Nanobody mutations against a Nitrospirota YdcH family protein

Target, a YdcH family protein from Nitrospirota: MEREDRVIEMLRQKNWQFRHLEKLHGQLDQSLQEMTRRRVLTPQEEIQKKEFQKKKLAAKDEMTTMIRHFQMGEGADLKSARSNPPLSARGH

Starting nanobody, numbered sequentially along its chain: QVQLVETGGGLVQPGGSLRLSCTASGFTLSDYLVTWYRQAPGKQRELVAVIFKNPSLTNYTDSVRGRFTISRDNTKNMVYLQMNSLKPEDTAVYYCNVPNSDSWGQGTQVTVSS

A model of the two together, with the target as the first chain:
């Protein structure tokens, strides 16, 4: 759990696509919460709700895949993040 | 190892259309979410459109919603961006990419000008 949290934070800082997926997921979650509060939805709003639910799940699944990929050996070492001074400039 | 190549850019008048293609070699695109990005001179790269592994699931930035359509043809290992009703502000170099890739192609230039 602590290693996964460190991988997530590293992906947020270094991976443009991960940040966009996380933003999309949050926007969809917020929209779905609003729809749930209304209690009565039109047929078109019911279709949109199902589409948002599918997109939210797909974004979550992709973020999970990205985290798992890093954990399998490309960015799961969190020791250097604790010991190193901040770097002044990084790409991406 | 993996390579993505963007094609289909060009010069077009406002209101015109272009179809961009993203071609992959060395791997199967259907296993990945694919994103189109664009970068105008002096600006940061911005997301344009996303297509998920399920090709019926797509997302777009607000400025292109309703005008651009992302699609994929898994039998040809390609992803497309159909751009309609083009505007001068769509002028940029367009790139496609997959998750966890730091490799960017050269992109394809789209210029919308009178």
């Amino acid at each position: 759990m602590e290693r996964e949290d460190r991988v997530i934070e590293m992906l947020r800082q270094k991976n443009w696509q991960f940040r966009h997926l996380e933003k999309l997921h949050g926007q969809l979650d917020q929209s779905l919460q609003e729809m749930t509060r209304r209690r009565v939805l039109t047929p078109q709003e019911e279709i949109q709700k199902k589409e948002f639910q599918k997109k939210k799940l797909a974004a979550k699944d992709e973020m999970t895949t990205m985290i798992r990929h890093f954990q399998m050996g490309e960015g799961a070492d969190l020791k250097s993040a604790r010991s190193n001074p901040p770097l002044s400039a990084r790409g991406h | 190892q993996v390579q993505l190549v963007e094609t289909g850019g060009g010069l077009v008048q406002p209101g015109g259309s272009l179809r961009l293609s993203c071609t992959a070699s060395g791997f199967t695109l259907s296993d990945y979410l694919v994103t189109w990005y664009r970068q105008a001179p002096g600006k940061q790269r911005e997301l344009v459109a996303v297509i998920f592994k399920n090709p019926s699931l797509t997302n777009y930035t607000d400025s292109v919603r309703g005008r651009f359509t992302i699609s994929r043809d898994n039998t040809k290992n390609m992803v497309y961006l159909q751009m309609n009703s083009l505007k001068p502000e769509d002028t940029a170099v367009y790139y496609c990419n997959v998750p966890n890739s730091d490799s960017w192609g050269q992109g394809t230039q789209v210029t919308v000008s009178s």

All structures here are computed, and every gain, loss or retention of binding is a prediction rather than a measurement.

1. The binder's Asn97, in CDR3, only grazes target Gln17. Is the N97I candidate a poorer binder than the starting design? Prediction: no, it is a better one, and it becomes the incumbent, the best design so far. Ile97 lightly brushes target Trp16 and Gln17, and the pose shifts so that binder Leu33 meets target Leu21. The benefit may come from that resettling and from a nonpolar side chain beside tryptophan.

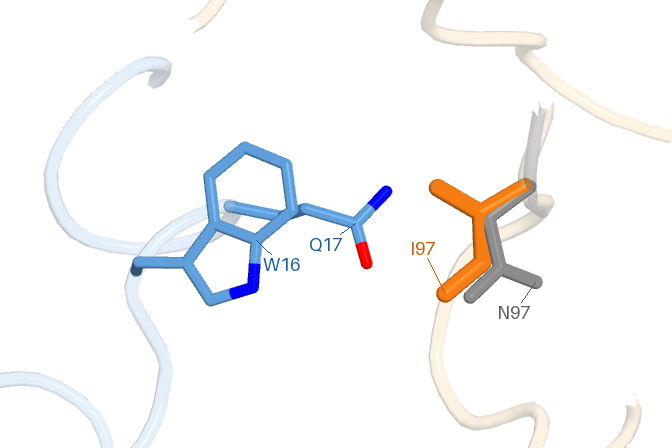
N97I beside target Trp16 and Gln17, with the old binder laid onto the new pose, the old side chain gray, the new one orange and target residues blue. Throughout, dashed lines are the polar contacts of just the one model drawn; some don't hold up in repeat predictions, and the text doesn't count them.

2. Leu57, in the binder's CDR2, rests against target Lys54 and Lys55. Is L57F a gain-of-affinity mutation? Prediction: no, it reduces affinity sharply. The candidate has no reliable pose, so its contacts cannot be read. A rigid ring may fit poorly where leucine lies along the lysines' hydrocarbon stems.

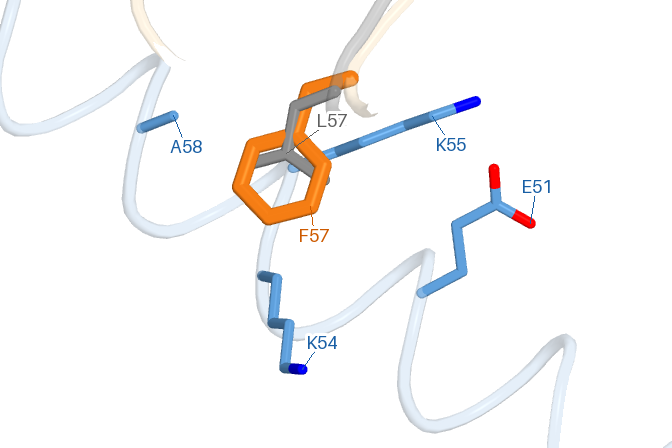
L57F with target Glu51, Lys54, Lys55 and Ala58.

3. Asn100, in the binder's CDR3, lies against target His69. Does N100L gain or lose affinity compared with the incumbent? Prediction: neither; affinity is about conserved, and the incumbent stays. In a shifted pose, Leu100 touches target Met66 as well as His69, and binder Ile97 settles against target Gln17. Leucine resembles asparagine in size and branching, so shape may matter more here than polarity.

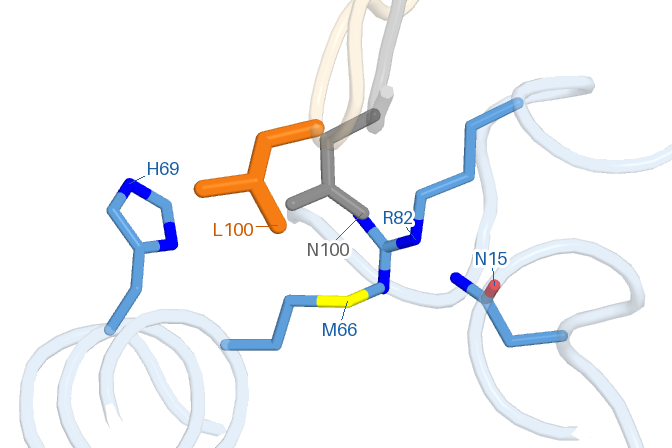
N100L with target Asn15, Met66, His69 and Arg82.

4. The binder's Phe52, in CDR2, covers target Leu21, Leu24, Ala58 and Ala59. How would F52I change engagement with the target? Prediction: it greatly weakens engagement. No dependable pose emerges. Isoleucine is hydrophobic too, but probably cannot span this patch of leucines and alanines as a broad, flat ring does.

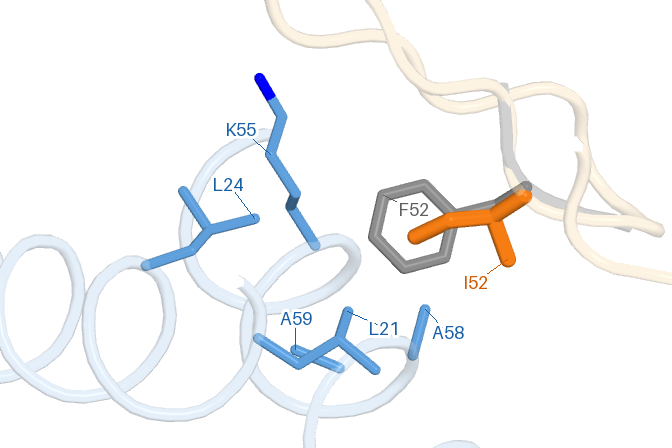
F52I laid onto the earlier design's pose, with target Leu21, Leu24, Lys55, Ala58 and Ala59.

5. F52P replaces the same binder ring, over the same nonpolar target patch, with proline. How should this candidate rank against the incumbent in binding? Prediction: far below it. Again the pose is uncertain. Like isoleucine, proline probably leaves much of the patch uncovered, and its constrained backbone may also distort CDR2.

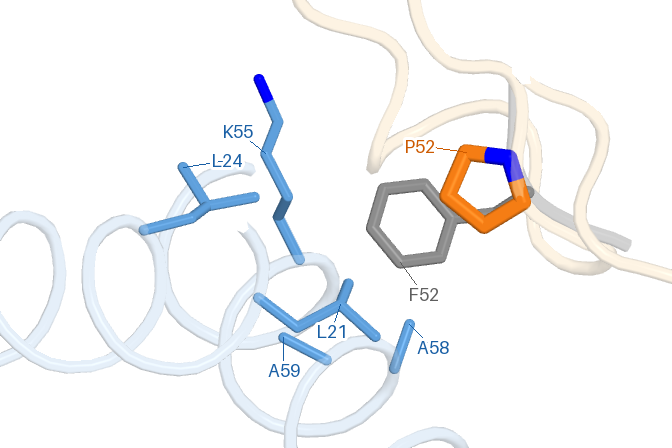
F52P laid onto the earlier design's pose, with target Leu21, Leu24, Lys55, Ala58 and Ala59.

6. Pro99, in the binder's CDR3, sits against target Met66. Is the P99D candidate a poorer binder than the incumbent? Prediction: yes, a poorer binder. The nanobody adopts a different pose, in which Asp99 merely skims target Trp16. A carboxylate is probably a poor partner for methionine, and the loop may miss proline's stiffness.

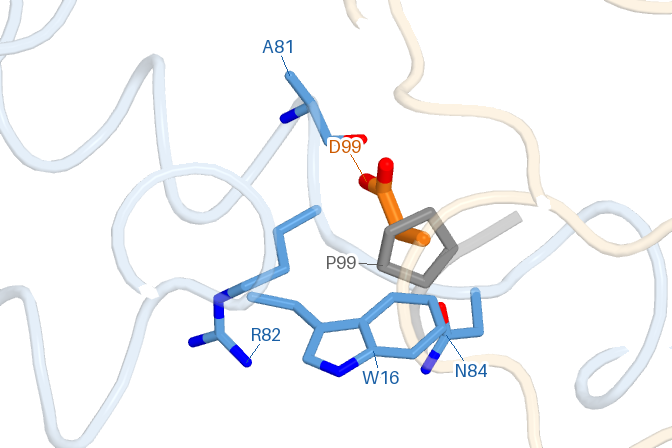
P99D with target Trp16, Ala81, Arg82 and Asn84, the old binder laid onto the new pose.

7. Leu33, in the binder's CDR1, contacts target Leu21 and Glu62. Does L33T raise affinity? Prediction: no, it lowers affinity. Thr33 touches Glu62 and hydrogen bonds to it, and the pose shifts to bring binder Pro99 against that glutamate too. But the shorter side chain no longer reaches Leu21, and the new bond apparently does not repay the lost hydrophobic contact.

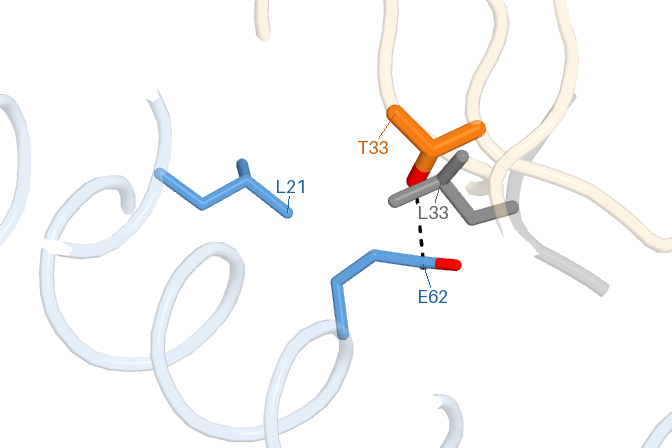
L33T with target Leu21 and Glu62.

8. The binder's Asn59, in CDR2, leans on target Leu24. Is affinity gained or lost with N59L? Prediction: much of it is lost. The model cannot place this candidate with confidence. Pairing leucine with leucine looks reasonable, and the known contact does not explain the result; the amide may help hold CDR2 in shape or suit a partly exposed position.

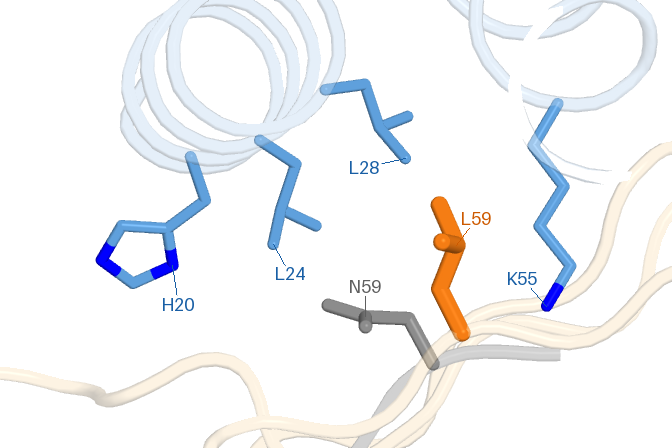
N59L with target His20, Leu24, Leu28 and Lys55.

9. Val50, in the binder's CDR2, touches target His20. What would V50G do to engagement? Prediction: it leaves engagement essentially unchanged, so the incumbent keeps Val50. Gly50 makes no lasting target contact. As the pose shifts, binder Tyr37 hydrogen bonds to the backbone of target Trp16, binder Trp104 meets that same tryptophan, and binder Ile97 presses on target Gln17. Either valine contributes little or these gains offset its removal.

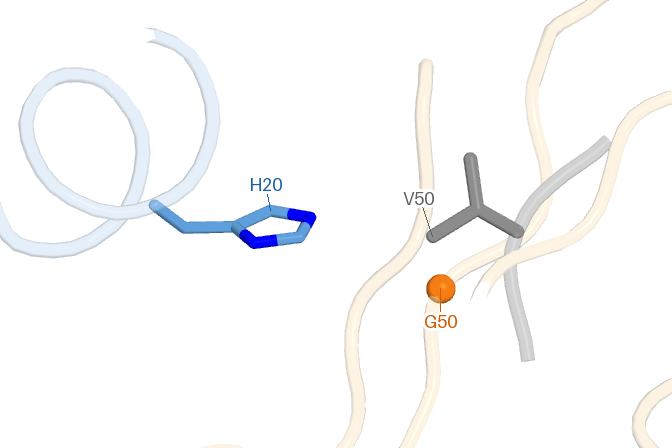
V50G with target His20.

10. L57N puts an amide in place of the binder leucine that lies along target Lys54 and Lys55. Where should this candidate rank in binding? Prediction: far below the incumbent. It yields no trustworthy pose. Since both a larger aromatic and a similarly sized polar residue fare badly, the position seems to need leucine's shape together with its nonpolar surface.

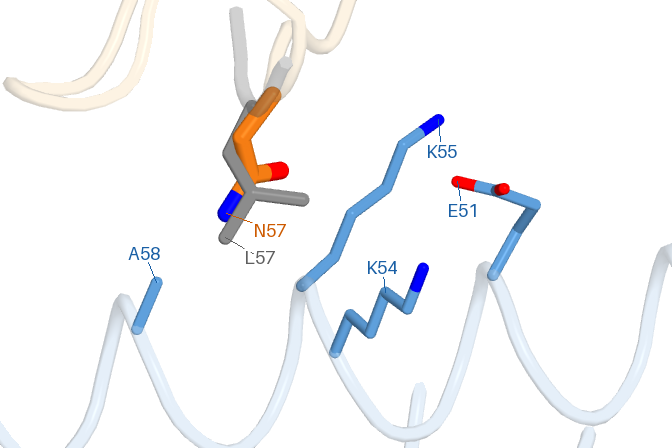
L57N with target Glu51, Lys54, Lys55 and Ala58.

11. L33M changes the binder leucine that touches target Leu21 and Glu62. Is this candidate a poorer binder than the incumbent? Prediction: no, it is a better binder, and it takes over as incumbent, carrying N97I and L33M. The pose shifts, but Met33 keeps both partners. A long, flexible, nonpolar side chain probably fits between them more comfortably than leucine, whereas threonine falls short.

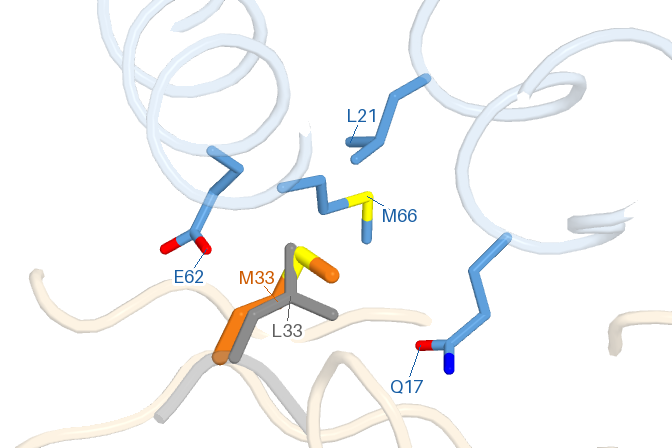
L33M with target Gln17, Leu21, Glu62 and Met66.

12. In the new incumbent, binder Asn100 still rests on target His69. Is N100S a gain-of-affinity mutation? Prediction: no, affinity falls steeply. Ser100 hardly reaches His69, although the shifted pose brings binder Pro99 against target Gln17. Serine is probably too small to maintain a contact that asparagine and leucine both make.

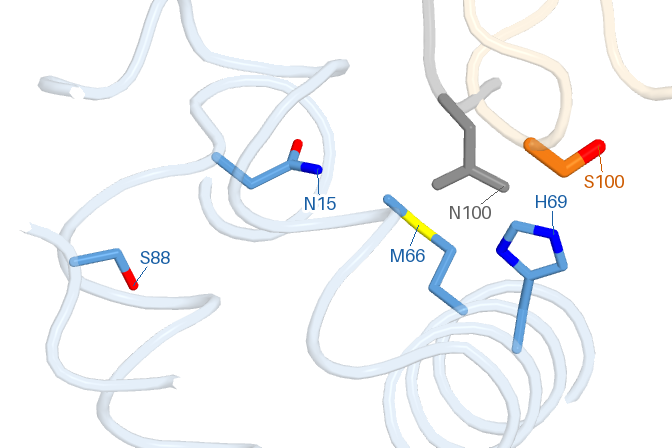
N100S with target Asn15, Met66, His69 and Ser88.

13. N100M offers target His69 a longer partner than the binder's Asn100. Does it gain or lose affinity against the incumbent? Prediction: it loses affinity. Met100 keeps the His69 contact, and binder Met33 picks up target Gln17. However, the pose moves, parting binder Phe52 from target Glu62 and binder Leu57 from target Lys55. Position 100 seems to suit a medium, branched side chain, with extra length perhaps unsettling contacts elsewhere.

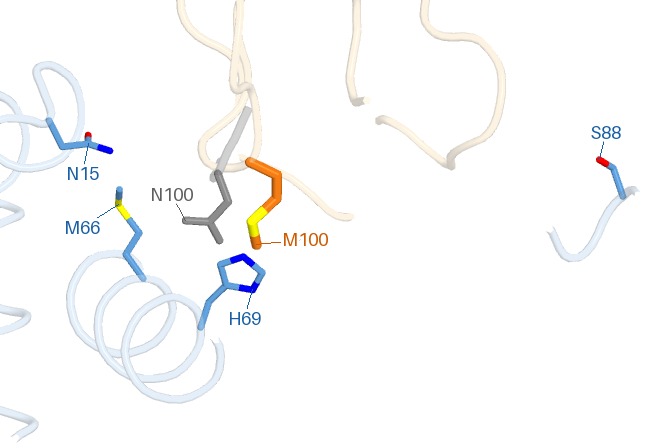
N100M with target Asn15, Met66, His69 and Ser88.

14. Asp102, in the binder's CDR3, has no consistent contact with the target. How would D102N change engagement? Prediction: engagement stays about the same, and the mutation is not kept. In a shifted pose, Asn102 touches target Ser80 and forms a backbone hydrogen bond with target Ser83. These serines lie toward the target's C-terminus, outside the main helical site, and may be too mobile to offer much grip.

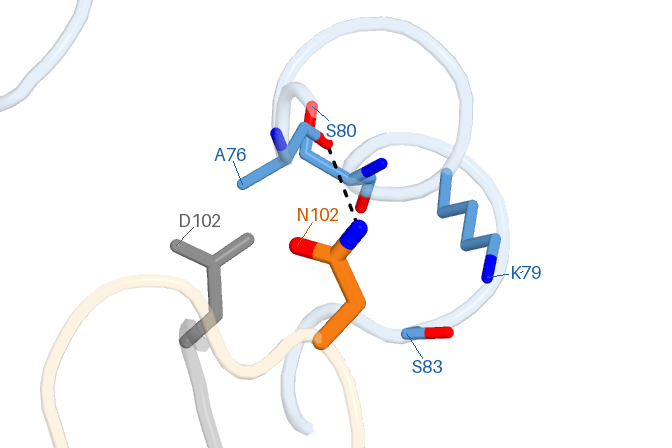
D102N with target Ala76, Lys79, Ser80 and Ser83, the old binder laid onto the new pose.

15. The binder's Ile97 now sits against target Gln17, and I97N restores the original residue while keeping Met33. How should this candidate rank in binding? Prediction: far below the incumbent. Asn97 holds no steady contact, and the pose shifts. Binder Asn100 gains target Met66, but binder Thr35 loses its hydrogen bond to Gln17. Isoleucine probably supports the arrangement around Gln17 as well as touching it directly.

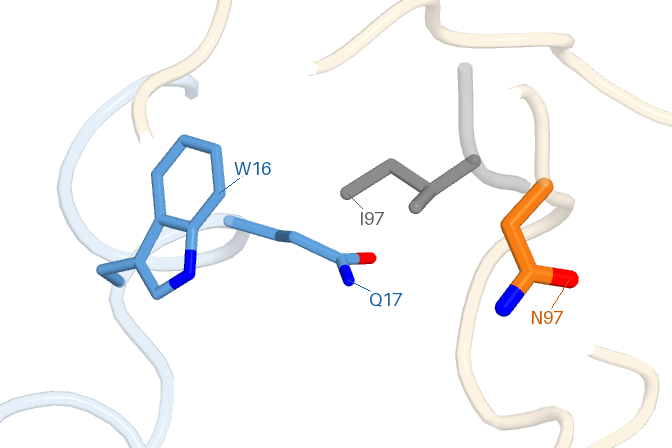
I97N with target Trp16 and Gln17.

16. In the present incumbent, binder Val50 has no stable hold on the target. Is the V50D candidate a poorer binder? Prediction: no, it is a better binder and becomes the incumbent. Asp50 lies against target His20 and hydrogen bonds to it. Binder Pro99 gains target Gln17, while binder Phe52 gives up target Leu21 and Leu24. A carboxylate can accept a hydrogen bond from histidine, as neither the valine side chain nor glycine can, which probably explains the gain.

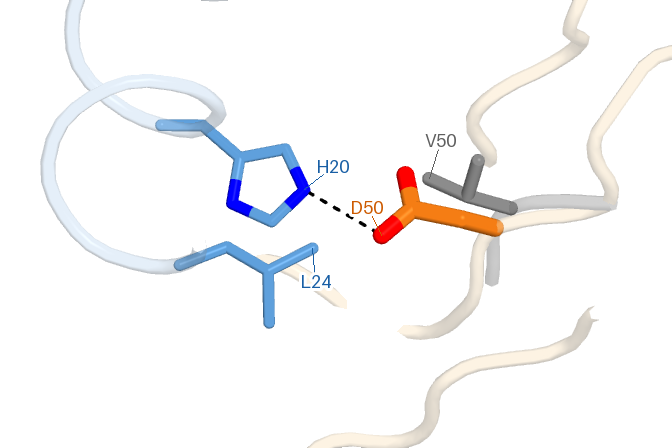
V50D with target His20 and Leu24.

The best design overall combines N97I, L33M and V50D. It has a confidently modelled interface and is predicted to bind far better than the starting nanobody.

Final sequence: QVQLVETGGGLVQPGGSLRLSCTASGFTLSDYMVTWYRQAPGKQRELVADIFKNPSLTNYTDSVRGRFTISRDNTKNMVYLQMNSLKPEDTAVYYCIVPNSDSWGQGTQVTVSS

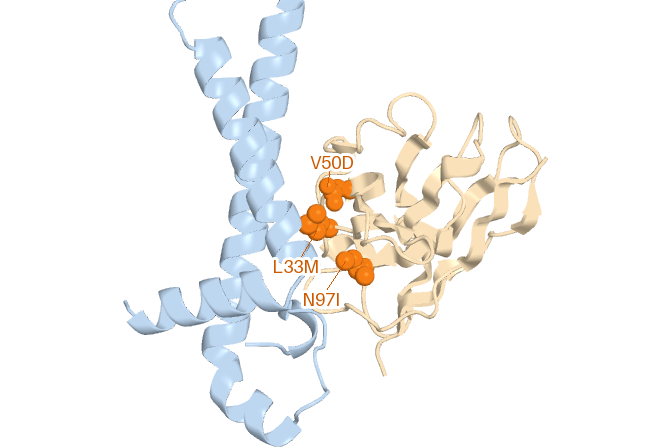
The whole final complex, with the target pale blue, the binder pale orange and the side chains that differ from the start as orange spheres.

On this helical target, the predictions favor close-fitting nonpolar side chains with a few well-placed polar partners. Around target Trp16 and Gln17, they favor isoleucine at binder position 97, alongside Thr35, which hydrogen bonds to Gln17. The binder's framework residues Tyr37, Arg45 and Leu47 also surround Trp16. Methionine at binder position 33 spans target Leu21 and Glu62, and aspartate at 50 supplies a hydrogen bond acceptor for target His20.

The predictions also favor preserving the rest of the binder's CDR2: the Phe52 ring over target Ala58, Ala59 and Glu62, Leu57 along target Lys54, and Asn59 beside target Leu24. Binder Lys53 forms a salt bridge with Glu62 and binder Thr58 a backbone hydrogen bond with target Lys55, though neither is tested by mutation. In CDR3, Pro99 suits target Gln17 and Met66, and position 100 is best kept the size of asparagine or leucine.

The modelled outcomes argue against shrinking binder residues 33, 52 or 100, lengthening 100 to methionine, or placing phenylalanine or asparagine at 57, leucine at 59, asparagine at 97 or aspartate at 99. An added hydrogen bond does not guarantee a predicted gain, especially if it costs a hydrophobic contact or lies outside the main site.